The target was a BLUF domain-containing protein from Arenibacter.

Target sequence: MYQLSYQSTATHGISPDDIQTILQTARARNKEIGITGCLVFHNSCFIQIVEGKKKQVKSLFQDIKRDSRHNNIRLLWEGKFEERSFNDWCMGYFDSTNEGRDGENIKAFEQNLMLLSELSDTTSATLRIFWVGVGKLLKEKGC

Starting minibinder sequence: MKINVKIKKTKKGRPVLLIEVSDEEGNALPFAFKSEKMVLSKKDWMIKQLKKLKDYKEKKVNKAIKKGLKLLRKALKQ

This is the structural model for those sequences.
């Protein structure tokens, strides 16, 4: 089993509809090739962890690097791991522009992610670094 | 729509209510709550997210919240 986590900056002008398309496409593809993980979008930043067979994870990351819907792609960590951290779970959270101006919705979203990060399994360096990255993203205004 | 309600623990051992909702397309939306106050204050936001799902079922969601509050209350007393 192989895990990889990265961070990136969303292309300027990306819309809530664009984010939904990204999530739907990723879910369908990842399910078919046996990739699980988590994708978070917040403050125009993507942060993701993916896990699966090494060949599939490495190939997926090459496709991710070619995707024009983001830039400034930065590998956070990668490595072997014995067991999946995410069973059949191929989704993430995102901050839509319609919800971004509602202070209650933003606060609830951030509280949810922070608490979920406290439940994370720390059996791999990649997973730990991913959740540290999520925590930083929630505290900062940008990438 | 499938809903899984369970108690998990943080690294420090604090009980947390986890409500995981999956739609027919395989999207899983996890919601976490550390107190009854948080359930009540985040409930409307959670429902707003769940209403975006094609297969949203109000009765299932309300039932899950009631079950979740019972489980969380029990876990926090122990």
């Amino acid at each position: 089993m192989y895990q990889l986590s990265y961070q990136s900056t969303a292309t300027h002008g990306i819309s809530p509809d664009d984010i939904q398309t990204i999530l739907q496409t990723a879910r369908a593809r990842n399910k078919e090739i046996g990739i699980t993980g988590c994708l978070v979008f917040h403050n125009s930043c993507f942060i993701q962890i993916v896990e699966g067979k090494k060949k599939q994870v490495k190939s997926l990351f090459q496709d991710i690097k070619r995707d024009s819907r983001h830039n400034n792609i930065r590998l956070l960590w990668e490595g072997k791991f014995e067991e999946r951290s995410f069973n059949d779970w191929c989704m993430g959270y995102f901050d839509s522009t319609n919800e971004g101006r509602d202070g209650e919705n933003i606060k609830a979203f951030e509280q949810n992610l922070m608490l979920l990060s406290e439940l994370s399994d720390t059996t791999s360096a990649t997973l730990r670094i991913f959740w540290v990255g999520v925590g930083k993203l929630l505290k900062e205004k940008g990438c | 729509m499938k809903i899984n309600v369970k108690i998990k623990k943080t690294k420090k051992g604090r009980p947390v209510l986890l409500i995981e909702v999956s739609d027919e397309e395989g999207n899983a939306l996890p919601f976490a709550f550390k107190s009854e106050k948080m359930v009540l204050s985040k409930k409307d936001w959670m429902i707003k997210q769940l209403k975006k799902l094609k297969d949203y079922k109000e009765k299932k969601v309300n039932k899950a919240i009631k079950k979740g509050l019972k489980l969380l209350r029990k876990a926090l007393k122990q």

All structures and binding outcomes described here were computed, and none was measured.

## Step 1

The binder edits N27->Q/A28->W/K34->L came out far behind the starting design in the prediction, leaving it as the incumbent. In strand 3, N27 had hydrogen-bonded to target R27 and A28 had lacked a steady partner, while loop residue K34 had rested on target L115. The variant could not be placed reliably, so its contacts offered no explanation.

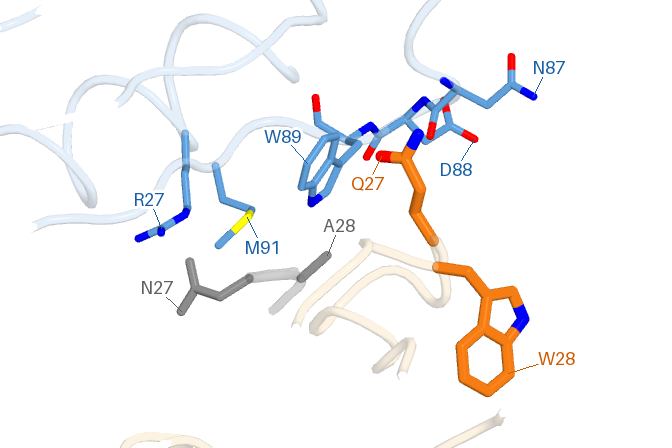
N27->Q/A28->W overlaid on the incumbent's pose near target R27, W89 and M91, with old side chains gray, new ones orange and target residues blue. In every panel, a dashed line is a polar contact in that particular model; the text counts only contacts that most of the models share.

## Step 2

A28->S/L29->I/K34->S was predicted to be neutral and was not kept. In strand 3, S28 grazed target R27 and M91, and I29 lost leucine's faint contact with target Y93. Binder E20 gained a hydrogen bond to target W89. S34 still met target L115, suggesting that this contact did not require lysine.

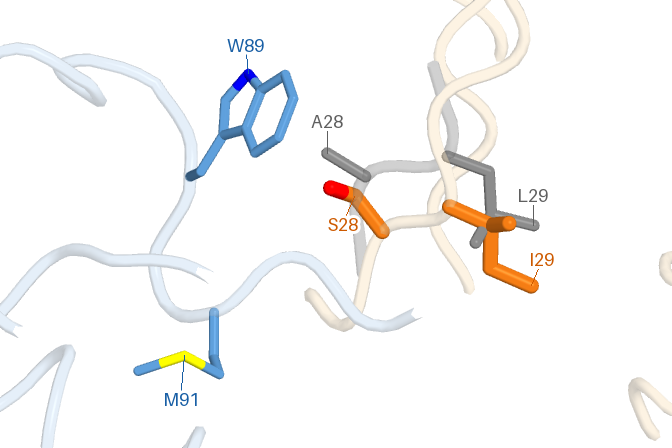
A28->S/L29->I beside target W89 and M91.

## Step 3

A28->S/K34->S/A75->V came out level with the incumbent in silico and was set aside. S28 brushed target W89, M91 and G92, and S34 stayed against target L115. Position 75, in helix 2, had no steady target contact with either side chain. A new salt bridge between binder R14 and target E118 brought no evident net gain.

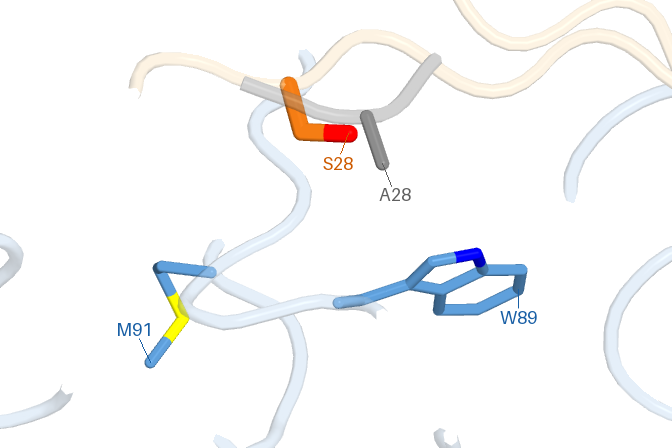
A28->S near target W89 and M91.

## Step 4

A32->E/F33->Y/W45->T was predicted to be strongly deleterious. In strand 3, A32 had lain against target L115 and L116, with F33 skimming the former. W45, in helix 1, had covered target N105, A108, F109 and N112. No dependable pose emerged, but placing a charge beside leucines and removing the broad indole ring were both plausible costs.

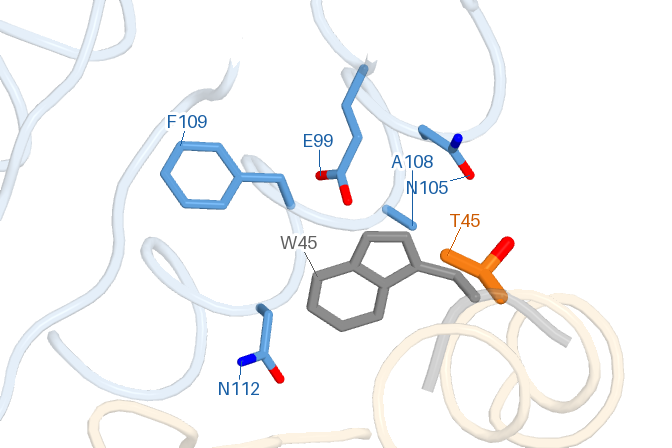
W45->T overlaid on the incumbent's pose, with target N105, A108, F109 and N112.

## Step 5

N27->K/P30->Y/W45->L underperformed severely in silico, and its placement was uncertain. P30, in strand 3, had nestled against target W89 and L116, where tyrosine may have been too bulky. Lysine could also have been repelled by target R27, and leucine offered the target helix less surface than tryptophan had.

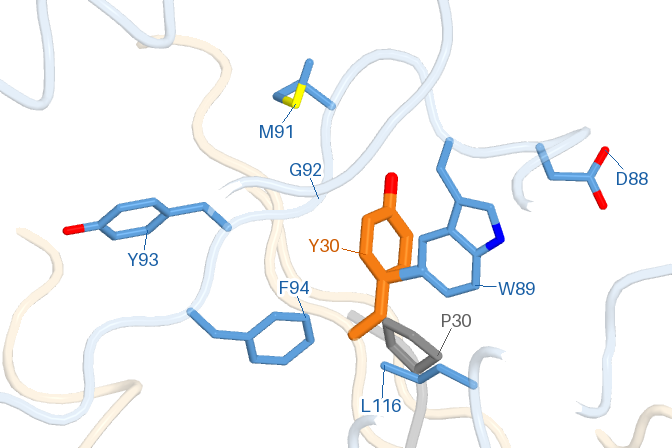
P30->Y among target W89, Y93, F94 and L116.

## Step 6

The prediction put A32->P/K42->T/W45->R behind the incumbent. P32 remained against target L115 and L116 but lost the backbone hydrogen bond to target N112, consistent with proline's missing amide hydrogen. Binder P30 lost its bond to that residue too. In helix 1, T42 gave up lysine's contacts with target A108 and N112. R45 formed a salt bridge with target E104 but kept only target A108 of tryptophan's partners, so the new charge pair apparently did not offset the losses.

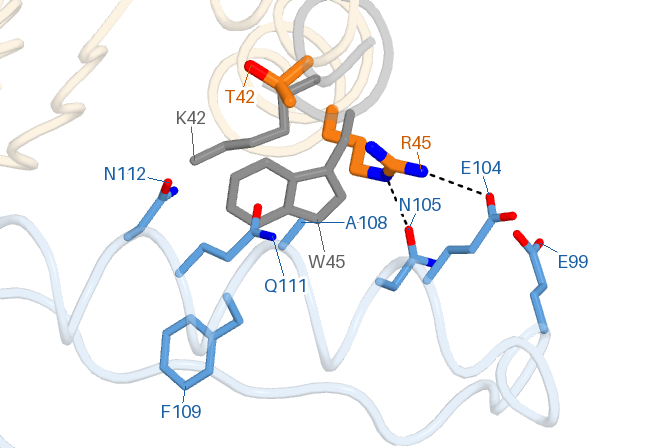
W45->R/K42->T with target E104, A108, F109 and N112.

## Step 7

T10->N/N27->Y/Q49->N fell far behind in the prediction. T10, in strand 1, had touched target E118, while N27 and helix 1 residue Q49 had hydrogen-bonded to target R27 and E99, respectively. A bulky ring and a shorter amide may have broken those bonds, although the modelled complex was too uncertain to tell.

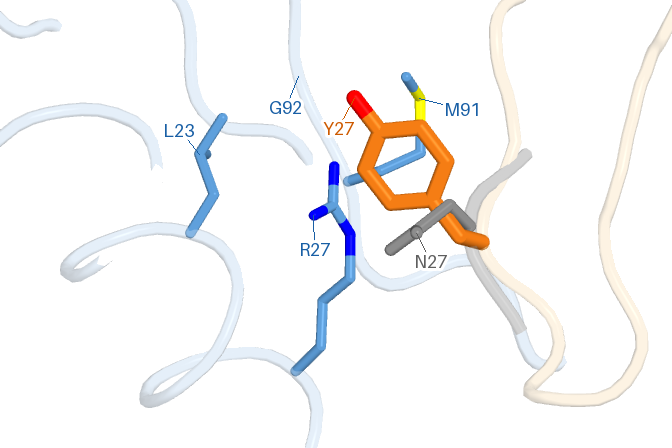
N27->Y superposed on the incumbent's pose near target L23, R27 and M91.

## Step 8

For V16->N/A28->G/K34->L, the predicted effect was strongly deleterious, with no reliable binding arrangement. V16, in strand 2, had sat against target L115 and L119, a hydrophobic surface likely to suit asparagine poorly. The edits at A28, which had no steady partner, and K34, which had met target L115, could also have contributed.

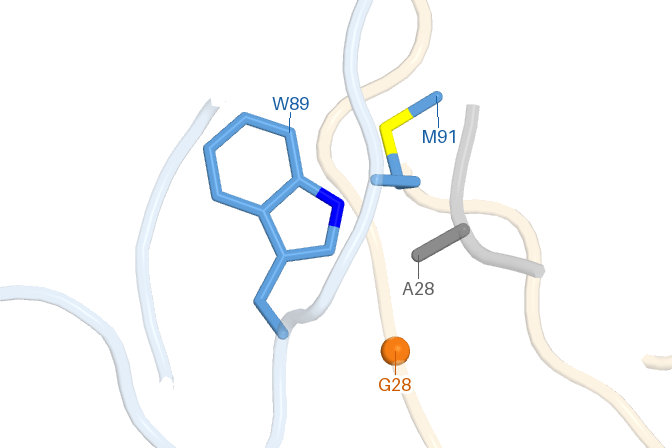
A28->G overlaid on the incumbent's pose beside target W89 and M91.

## Step 9

T10->Y/F31->N/A32->N greatly underperformed in silico and could not be positioned with confidence. T10 had contacted target E118, F31 had grazed target N112, and A32 had faced target L115 and L116. The asparagines may have made strand 3 too polar for this surface or destabilized the binder's fold.

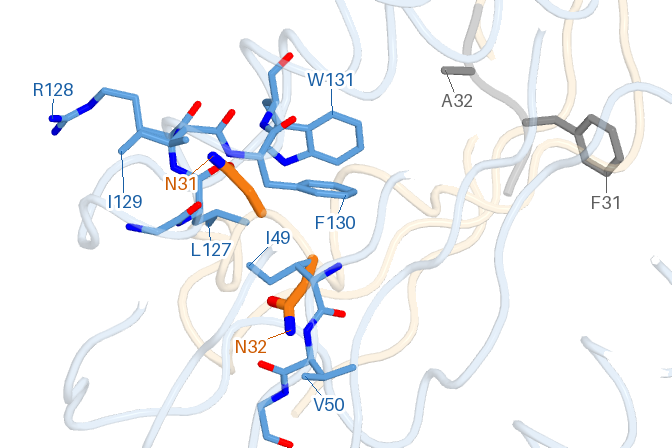
A32->N/F31->N overlaid on the incumbent's pose, with target residues including I49, V50, F130 and W131.

## Step 10

K11->L/N27->E/W45->K was predicted to be highly deleterious. Loop residue K11 had touched target T122. Glutamate might have paired with target R27, the partner of binder N27, but no trustworthy pose supported this. Loss of tryptophan's broad contact with the target helix was again a plausible cause, though not an isolated one.

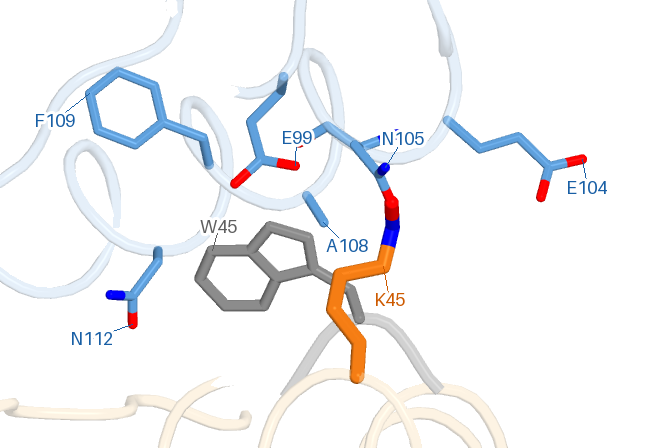
W45->K near target E104, A108, F109 and N112.

## Step 11

P30->F/K42->G/W45->R came out far behind in the prediction, without a well-defined complex. Phenylalanine may have crowded target W89 and L116, where proline had fitted. The other edits replaced side chains that had engaged target A108 and N112, and glycine may also have loosened helix 1.

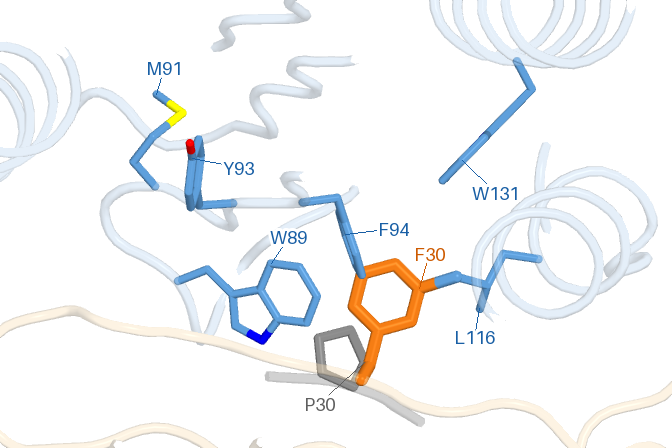
P30->F among target W89, F94, L116 and W131.

## Step 12

E24->S/A28->P/K42->R outperformed the starting design in silico and became the incumbent. P28 settled against target W89, where alanine had made no steady contact; proline rings often stack well on aromatic faces. R42 kept contact with target A108 and moved its hydrogen bond from target N112 to Q111. Loop position 24 had no steady partner before or after, and no edit could be credited alone.

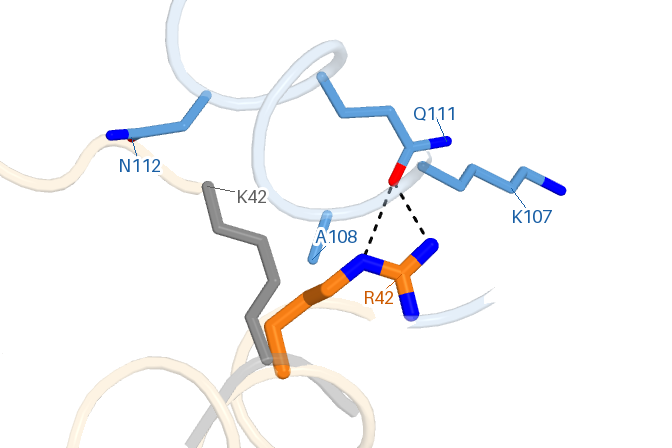
K42->R beside target A108, Q111 and N112.

## Step 13

P28->G/P30->A/K34->P was predicted to be strongly beneficial, and the variant became the incumbent. G28 traded proline's contact with target W89 for backbone hydrogen bonds to target M91 and Y93. Glycine restored an amide hydrogen and flexibility, which may have helped strand 3 pair with the target strand. It had not rescued step 8, however, so any benefit apparently depended on context.

A30 preserved the contacts with target W89 and L116 and the backbone bond to target N112, while P34 stayed on target L115. Binder K2 and K8 gained salt bridges with target D88 and D121, respectively, and binder M38 lost contact with target L115.

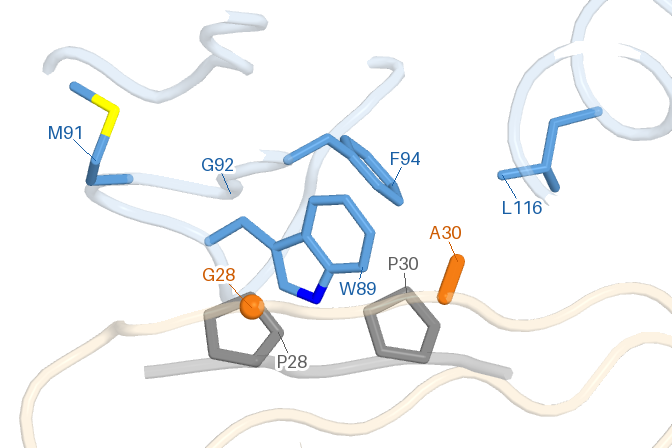
P30->A/P28->G with target W89, M91, F94 and L116.

## Step 14

T10->I/G26->L/P34->Y underperformed the new incumbent in silico. I10 sat more firmly on target E118 and L119, and Y34 stayed against target L115. In strand 3, L26 gained packing against target D88, W89 and C90 but lost glycine's backbone bond to target M91. Binder K11, V16 and N27 also lost contacts, suggesting that the added bulk disturbed the wider fit.

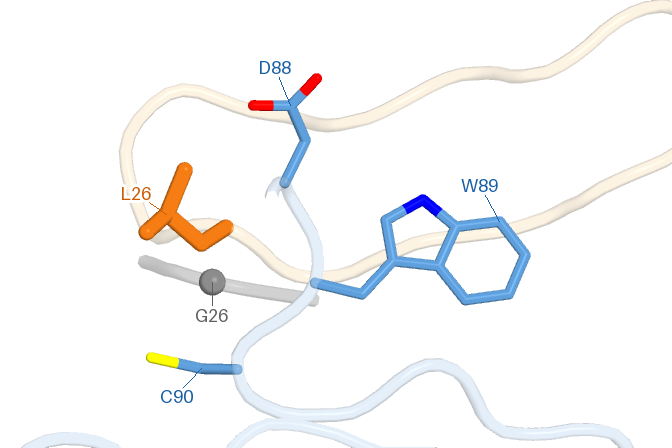
G26->L beside target D88, W89 and C90.

## Step 15

K11->L/E25->D/A32->V was neutral in the prediction and was not carried forward. L11 kept its backbone bond to target E118 and added packing there and on target L119, while V32 reproduced alanine's contacts. The shorter loop residue D25 lost the salt bridge with target R27, and binder V16 and L29 lost packing. Gains and losses may have cancelled.

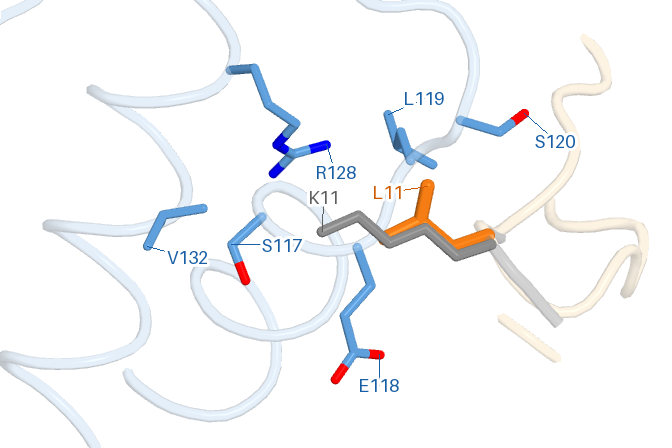
K11->L near target E118, L119 and S120.

## Step 16

K8->H/V16->L/Q49->R roughly matched the incumbent in silico and did not replace it. In strand 1, H8 still touched target L119 but lost the salt bridge with target D121. L16 retained target L115 and L119, and R49 formed a salt bridge with target E99 and a hydrogen bond to target N98. Binder K9 and K11 lost backbone bonds to the target loop, possibly offsetting the gains.

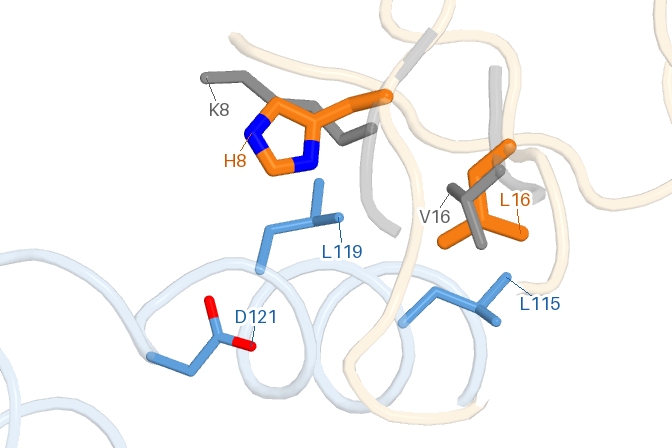
V16->L/K8->H with target L115, L119 and D121.

## Step 17

G26->P/M38->F/K52->R was predicted to be deleterious. P26 kept the backbone bond to target C90 but, like leucine earlier, lost the bond to target M91. In helix 1, F38 only brushed target Q111, as methionine had, and R52 made fuller contact with target N98. Binder V21 lost its bond to target W89, and binder N27 and L29 came away from target Y93, suggesting disturbed strand pairing.

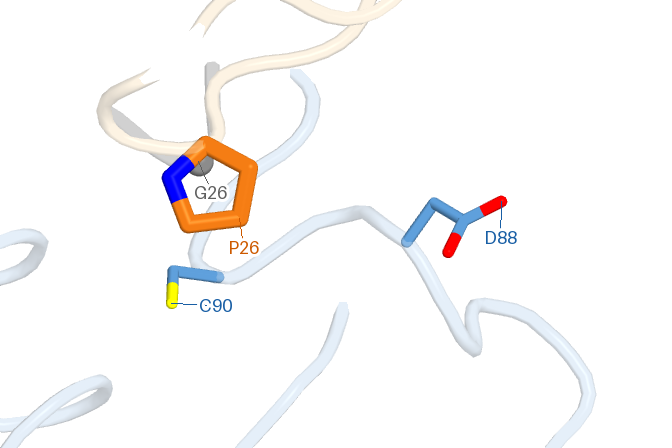
G26->P beside target D88 and C90.

## Final design and target preferences

The best design was that of step 13, which came out far ahead of the start in the prediction and had a confidently modelled interface. Its net edits were E24->S/A28->G/P30->A/K34->P/K42->R.

Final sequence: MKINVKIKKTKKGRPVLLIEVSDSEGNGLAFAFPSEKMVLSRKDWMIKQLKKLKDYKEKKVNKAIKKGLKLLRKALKQ

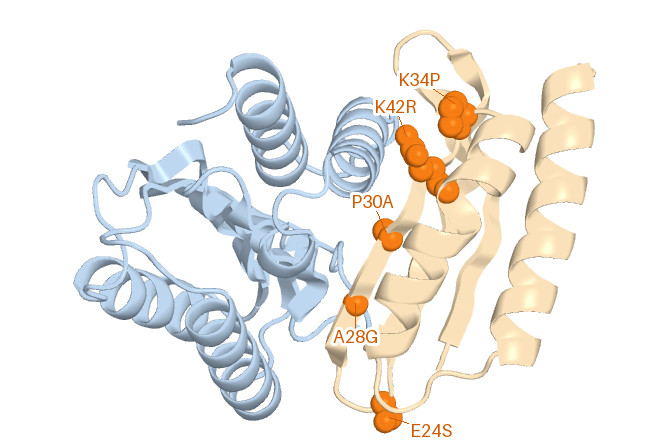
The final complex, with the target pale blue, the binder pale orange and side chains that differ from the start as orange spheres.

Because edits always came in groups, preferences at single positions remained inferences. The predictions favored backbone pairing with target C90, M91 and Y93, supplied by binder G26 and G28. They also favored compact nonpolar residues at binder positions 30 and 32, which lay against target W89, L115 and L116 while their backbones bonded to target N112. Valine or leucine at binder position 16 suited target L115 and L119, and binder W45 covered the target helix from N105 to N112. Around this core, binder K2 and K8 paired with target D88 and D121, binder E25 and N27 with target R27, and binder Q49 with target E99.

The predictions disfavored designs that replaced binder G26, N27 or W45, or that carried an aromatic ring at position 30, asparagine at 16, or proline or a polar side chain at 32. Overall, they favored preserving backbone hydrogen bonds over adding side-chain bulk at their expense.